User: My target is a DUF721 domain-containing protein from Acidobacteriaceae. How does the starting minibinder sit on it?

Target: MQNMRDILRGSLGRSLRELPDEDRLAAAWPVACGAALAGHGEVLHLDAERVLHVRVAGSEWMKQFLHMRSALANDLARIAAVRFNGIHFEEREVCGHGLARHPQNPRRSKR

Starting design: SNALSEEEELQMEFFMYLKARKILREAPDMSIEEMVELIAEVASEEFGVEISEDLRRMVRRVVEAELERWRRRHPQ

Structure prediction before any mutation:
């Protein structure tokens, strides 16, 4: 217990100084969105063009996030102290295997 | 204890999410109670706030939210 705690405390201190921008943006996501909205989006990665990719839980939430896109990007940059080039929202990816409740209809693809 | 500004509260909440994410990656077997205790300690030290039941409650909400997101990303 004490040894694990000391190791984690040391790791936590080092992580603060050297955390990747992607991790900082992901941690800032629920702060920028608020707890209720945050659960409907998931930060996936920050790409080479410095665009943040966020998966969204469905089309109604997509409309909400698109409406807030500029405000969210500004808040994320401020909270995380990270410069980036905006947010790309995408819908939940198609799982190609065996979802029991998935109908035989074509999945809606991201445009 | 100390009254934080709105900006400082946002920064403390951000700090808590960062620490929760780090612990989950490095010690995913740590219990929620252990994570809450550790994060409350480091937040208290960083922001100069007392470790109170209000602080523990805030940390617990952060930890539980991040654990839920972690389970979605690591289904097992």
């Amino acid at each position: 217990m004490q040894n694990m705690r000391d190791i984690l405390r040391g790791s936590l201190g080092r992580s603060l100084r050297e955390l990747p921008d992607e991790d900082r943006l992901a941690a800032a996501w629920p702060v920028a969105c608020g707890a209720a909205l945050a659960g409907h989006g998931e930060v996936l990665h920050l790409d080479a063009e410095r665009v943040l990719h966020v998966r969204v839980a469905g089309s109604e939430w997509m409309k909400q996030f698109l409406h807030m896109r500029s405000a969210l990007a500004n808040d994320l940059a401020r909270i995380a102290a990270v410069r980036f080039n905006g947010i790309h929202f995408e819908e939940r990816e198609v799982c190609g295997h065996g979802l029991a409740r998935h109908p035989q209809n074509p999945r809606r693809s991201k445009r | 204890s100390n009254a934080l500004s709105e900006e400082e509260e946002l920064q403390m909440e951000f700090f808590m999410y960062l620490k929760a994410r780090k612990i989950l990656r490095e010690a995913p077997d740590m219990s929620i109670e252990e994570m809450v205790e550790l994060i409350a300690e480091v937040a208290s030290e960083e922001f100069g706030v007392e470790i109170s039941e209000d602080l523990r409650r805030m940390v617990r909400r952060v930890v539980e939210a991040e654990l839920e997101r972690w389970r979605r990303r690591h289904p097992q």

Advisor: The binder has 76 residues in three helices, and helix 1 makes most of the contacts. Its F14 nestles among target R24, A27, A28, I79 and A80, flanked by binder Y17 and L18, while its R21 and R25 form salt bridges with target D23. Helix 2 sets E41 and E45 against the target's N-terminal arginines, and helix 3 pairs R73 with target E42. Every structure and outcome here is computed, with nothing measured at the bench.

User: With that design as the reference, what does R21E/R25Q do?

Advisor: It ranks far worse, so the reference stands. Both salt bridges to target D23 vanish, along with packing on target A27, and neither new side chain finds a lasting partner. A new bridge from binder E34 to target R5 does not compensate. Removing positive charge and adding an acid near an aspartate probably hurts, though the substitutions are not tested separately.

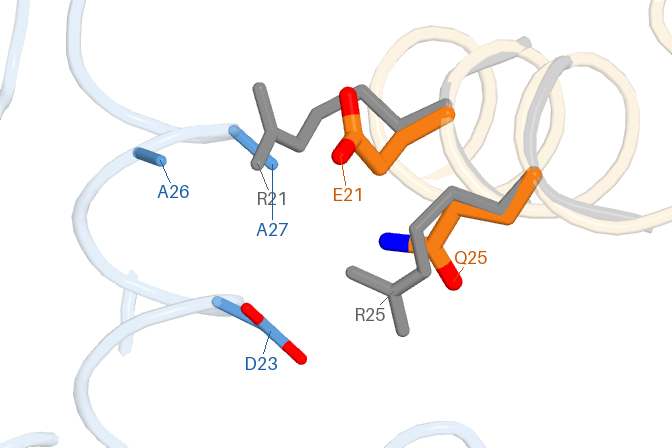
R21E/R25Q, with old side chains in gray, new ones in orange, and target D23, A26 and A27 in blue. Only one of the repeated predictions is pictured each time, with dashes for its possible hydrogen bonds; the text follows the consensus of the predictions, so the two can differ.

User: What about Y17D/R72F?

Advisor: This pair is predicted to impair binding severely and is dropped. Binder Y17 covers target A27, P30 and V31, whereas aspartate reaches only A27, and binder R21 loses its salt bridge too. Position 72, on helix 3, makes no stable contact either way. The likely problem is a short, charged side chain replacing a ring on a nonpolar patch.

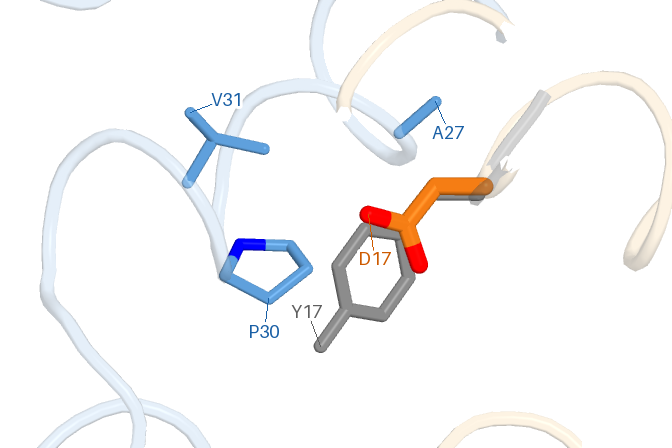
Y17D beside target A27, P30 and V31.

User: How does Y17H/A65F fare?

Advisor: It ranks better and becomes the reference. Histidine keeps a ring against target A27 and P30, though it gives up V31. On helix 3, where alanine makes no lasting contact, F65 reaches target P30 and A38. The added nonpolar packing plausibly helps, but this trial cannot divide the credit.

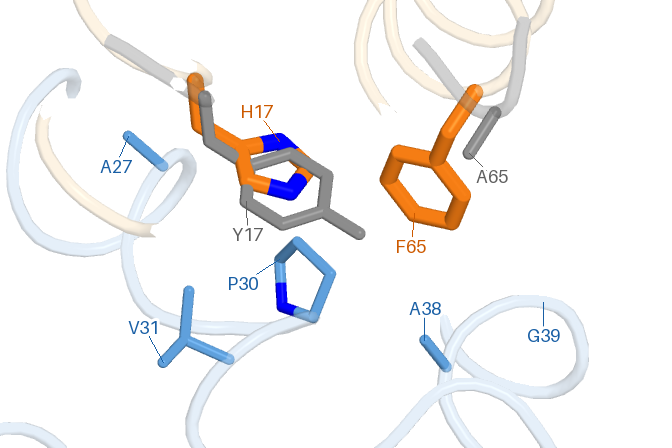
Y17H/A65F with target A27, P30, V31, A38 and G39.

User: And F14I/R25T?

Advisor: It comes out far behind in the prediction and is discarded. Isoleucine retains target A28 and I79 but loses the ring's contacts with target R24, A27 and A80. Binder R21 also slips off target A27. T25 has no stable contact, but R25 only grazes target L19 and D23 in this reference, so the underfilled site around position 14 is the likelier cause.

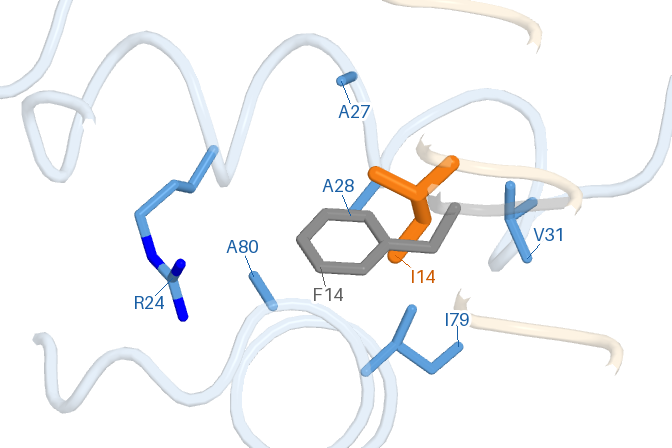
F14I among target R24, A27, A28, V31, I79 and A80.

User: What happens with F15H/R61Y?

Advisor: The design is predicted to bind better, and both substitutions enter the reference. On helix 1, F15 has no persistent contact at this stage, and histidine just brushes target L16. On helix 3, arginine and tyrosine alike only skim target A35. Binder K22 gains a hydrogen bond to target S15, while binder K19 loses one to the backbone of target L12. These small shifts do not clearly explain the gain.

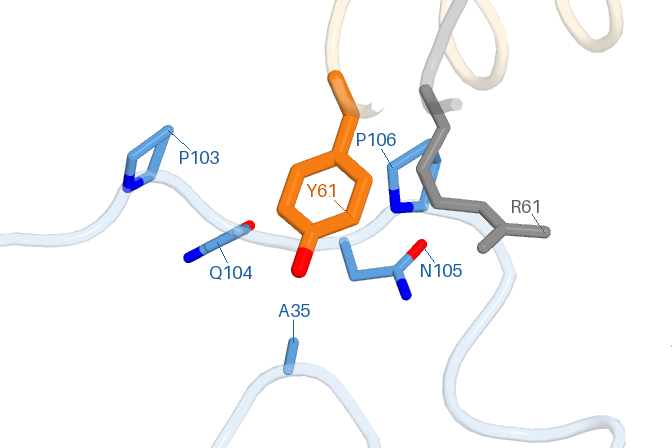
R61Y with target A35 and P103 through P106.

User: What is the effect of Q11M/K22L?

Advisor: It ranks about the same, leaving the reference in place. Binder Q11 hydrogen-bonds to the backbone of target I79, a residue methionine merely grazes. L22 keeps the lysine's packing on target L12 but loses target S11 and S15. Binder R25 regains its bridge to target D23, which may offset the lost hydrogen bonds.

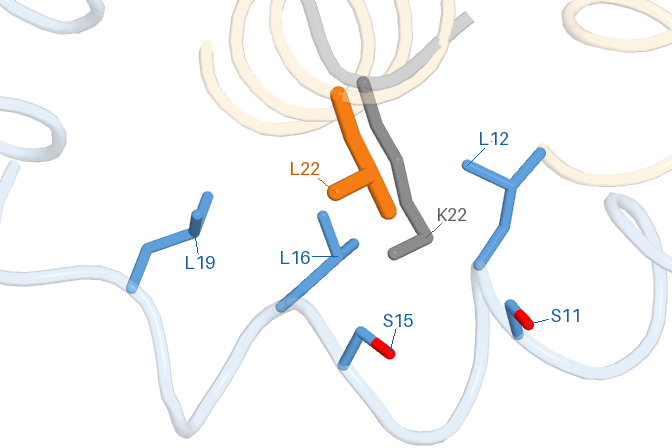
K22L with target S11, L12, S15, L16 and L19.

User: How about E6W/R72N?

Advisor: The predicted effect is neutral, and neither is kept. Position 6, early in helix 1, has no settled contact with either side chain. Binder R72 bridges to target E42 in this reference, and asparagine loses that link. Binder R69 perhaps compensates through new hydrogen bonds to the backbone of target A38 and G41.

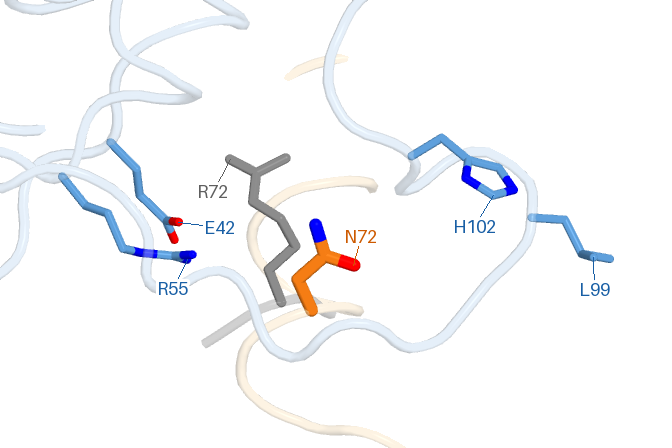
R72N with target E42, R55, L99 and H102.

User: What does L10M/V42M give?

Advisor: It comes out level, so the reference holds. M10 adds target I79 to the leucine's contact with target V31. On helix 2, M42 keeps the valine's contact with target R9 and adds target L12, which binder L38 then loses. The longer side chains may partly just redistribute the packing.

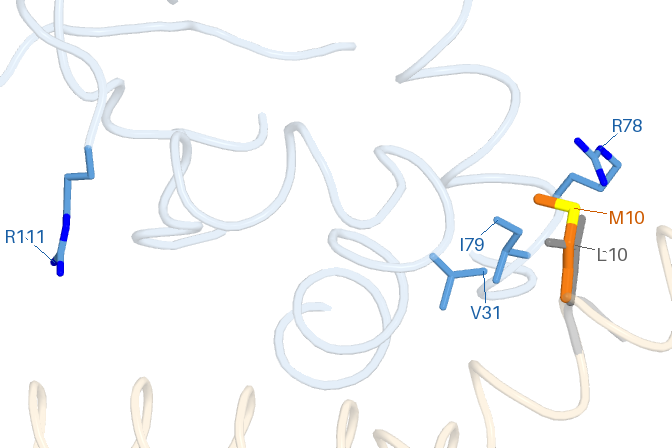
L10M with target V31, R78, I79 and R111.

User: And K19V/K22L?

Advisor: Predicted binding is essentially unchanged, and the pair is set aside. V19 lies against target L12 and L16 as the lysine does, suggesting that this contact needs no charge. L22 shifts from target S11 and L12 toward L16 and L19, touching S15 without a hydrogen bond. Binder I23 and L38 lose target L12, binder V42 picks it up, and the R25 bridge returns.

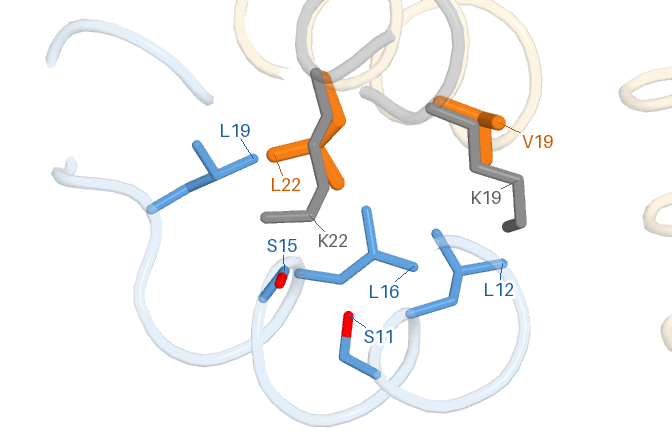
K19V/K22L beside target S11, L12, S15, L16 and L19.

User: How does L10M/R69V compare?

Advisor: It ranks alongside the reference without replacing it. Methionine again extends the packing from target V31 to I79, with no evident benefit. At position 69 on helix 3, neither arginine nor valine engages the target consistently.

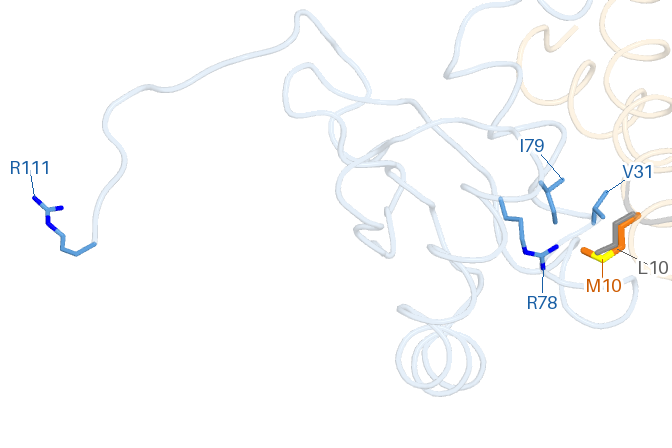
L10M alongside target V31, R78, I79 and R111.

User: What about E13R/K22L?

Advisor: This is predicted to bind about as well and is not carried forward. Position 13 on helix 1 rests on target V31 with either charge, so the side chain's carbon stretch probably supplies the contact. L22 touches target L12 and S15 but loses S11 and the hydrogen bond, while binder R25 again pairs with target D23.

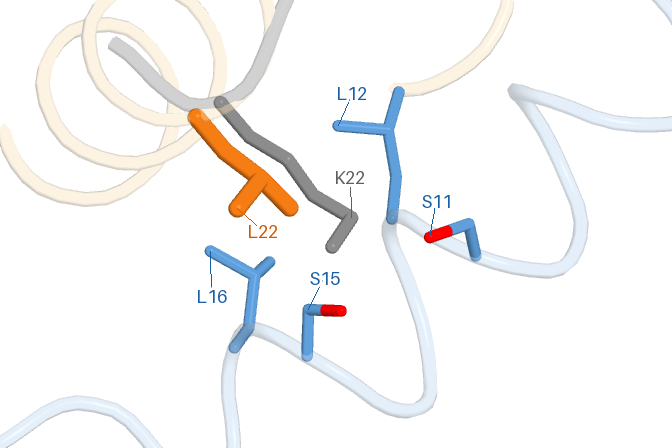
K22L with target S11, L12, S15 and L16.

User: What comes of Q11M/F65Y?

Advisor: It is neither ahead nor behind in the prediction, so the reference stays. Tyrosine covers target P30 and A38 just as phenylalanine does, suggesting either ring fits. M11 again forfeits the hydrogen bond to target I79, while binder R69 gains bonds to the backbone of target A38 and G41.

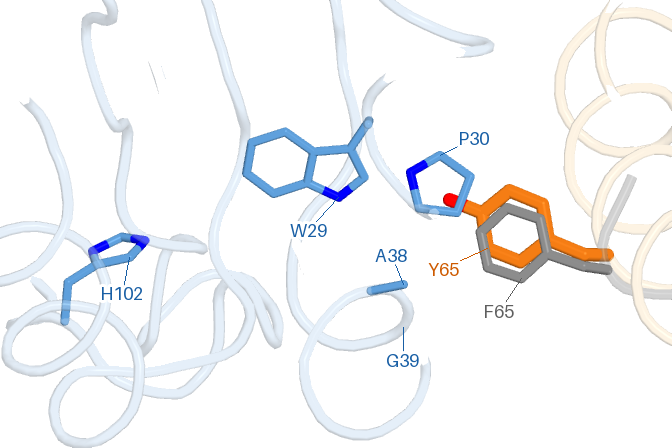
F65Y with target W29, P30, A38, G39 and H102.

User: And K22L/E37D?

Advisor: The ranking hardly moves, and neither is adopted. Of the lysine's partners, L22 keeps only target L12. Binder R25 bridges to target D23, as in each earlier K22L trial, hinting at a recurring trade. On helix 2, E37 only brushes target R5, so the shorter aspartate gives up little by losing it.

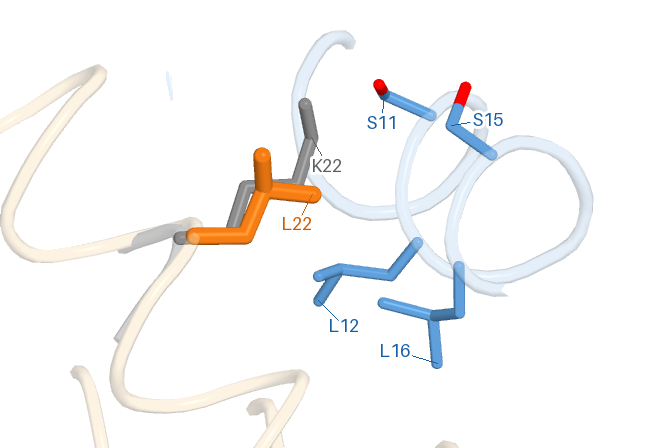
K22L beside target S11, L12, S15 and L16.

User: What does R21Y/R72Q do?

Advisor: Its predicted effect is negligible, and the reference is retained. Y21 trades the salt bridge with target D23 for a hydrogen bond, and lies against target L19 and D23 instead of A27. Q72 loses the bridge to target E42, keeping only a glancing contact. Apparently a neutral hydrogen-bond donor can also serve target D23.

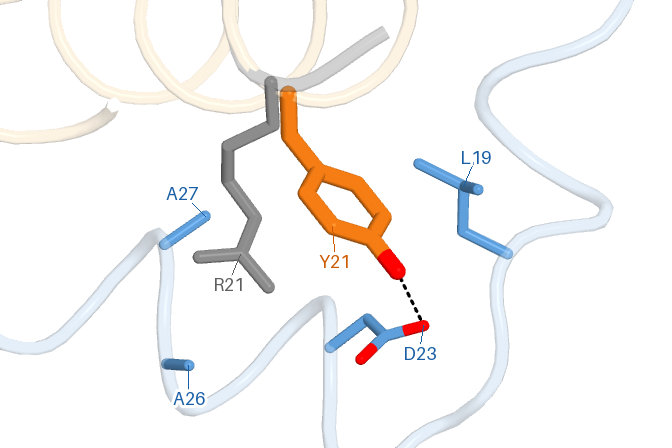
R21Y with target L19, D23, A26 and A27.

User: How does E6Q/E13D turn out?

Advisor: It ties in the prediction and is not kept. D13 still reaches target V31 despite being shorter than glutamate. Q6 gains only a faint touch on target R111, consistent with a peripheral position.

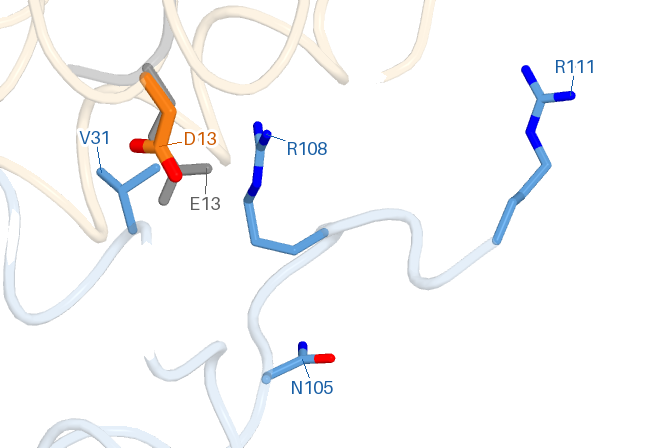
E13D with target V31, N105, R108 and R111.

User: What about L10K/E64D?

Advisor: It ranks about equal, so the reference is unchanged. K10 preserves the leucine's contact with target V31, presumably through its carbon chain, and its charge near the likewise positive target R78 brings no clear penalty. Position 64 on helix 3 has no regular partner before or after.

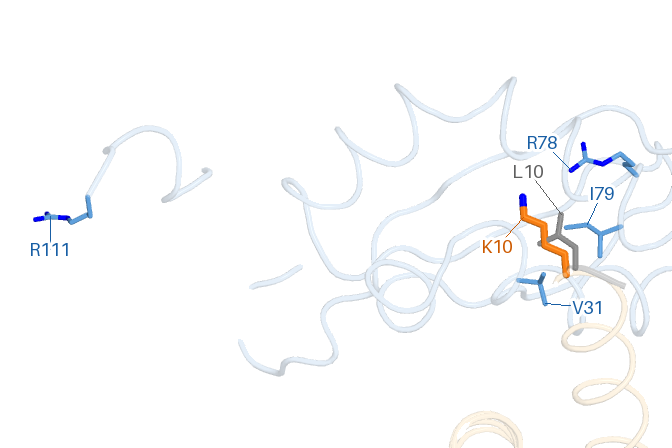
L10K with target V31, R78, I79 and R111.

User: Which design is best overall, and what does this target want?

Advisor: The best carries F15H/Y17H/R61Y/A65F. It ranks better than the start, and its interface is predicted with confidence.

Final design: SNALSEEEELQMEFHMHLKARKILREAPDMSIEEMVELIAEVASEEFGVEISEDLRRMVRYVVEFELERWRRRHPQ

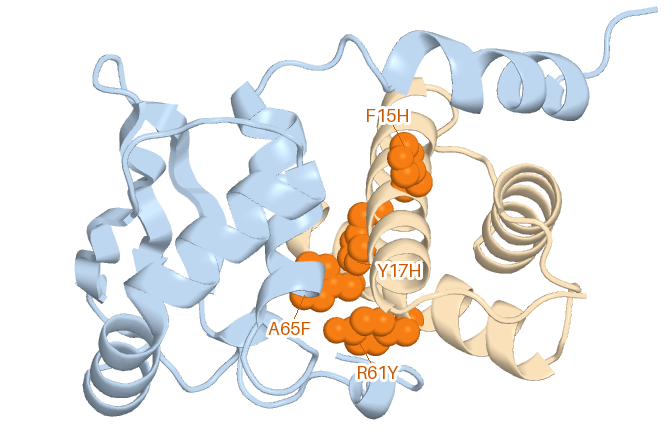
The final complex, with the target in pale blue, the binder in pale orange and side chains that differ from the start as orange spheres.

The predictions favor rings on the target's nonpolar patch around A27, P30 and I79: phenylalanine at binder position 14, histidine or tyrosine at 17, and phenylalanine or tyrosine at 65. They also favor a partner for target D23, either arginine or tyrosine at binder position 21. Binder H15 and Y61 are favored as a pair, for unclear reasons.

Binder L18, I23 and L38 pack against the target's N-terminal leucines, binder E7, E41 and E45 meet target arginines, and binder R73 pairs with target E42, though no trial varies these. Binder positions 10, 11, 13, 19 and 22 accept the alternatives tried with little change in predicted binding.

The changes to avoid, each seen only within a pair of substitutions, are shrinking F14 to isoleucine, placing aspartate at 17, and leaving target D23 without a partner at either 21 or 25.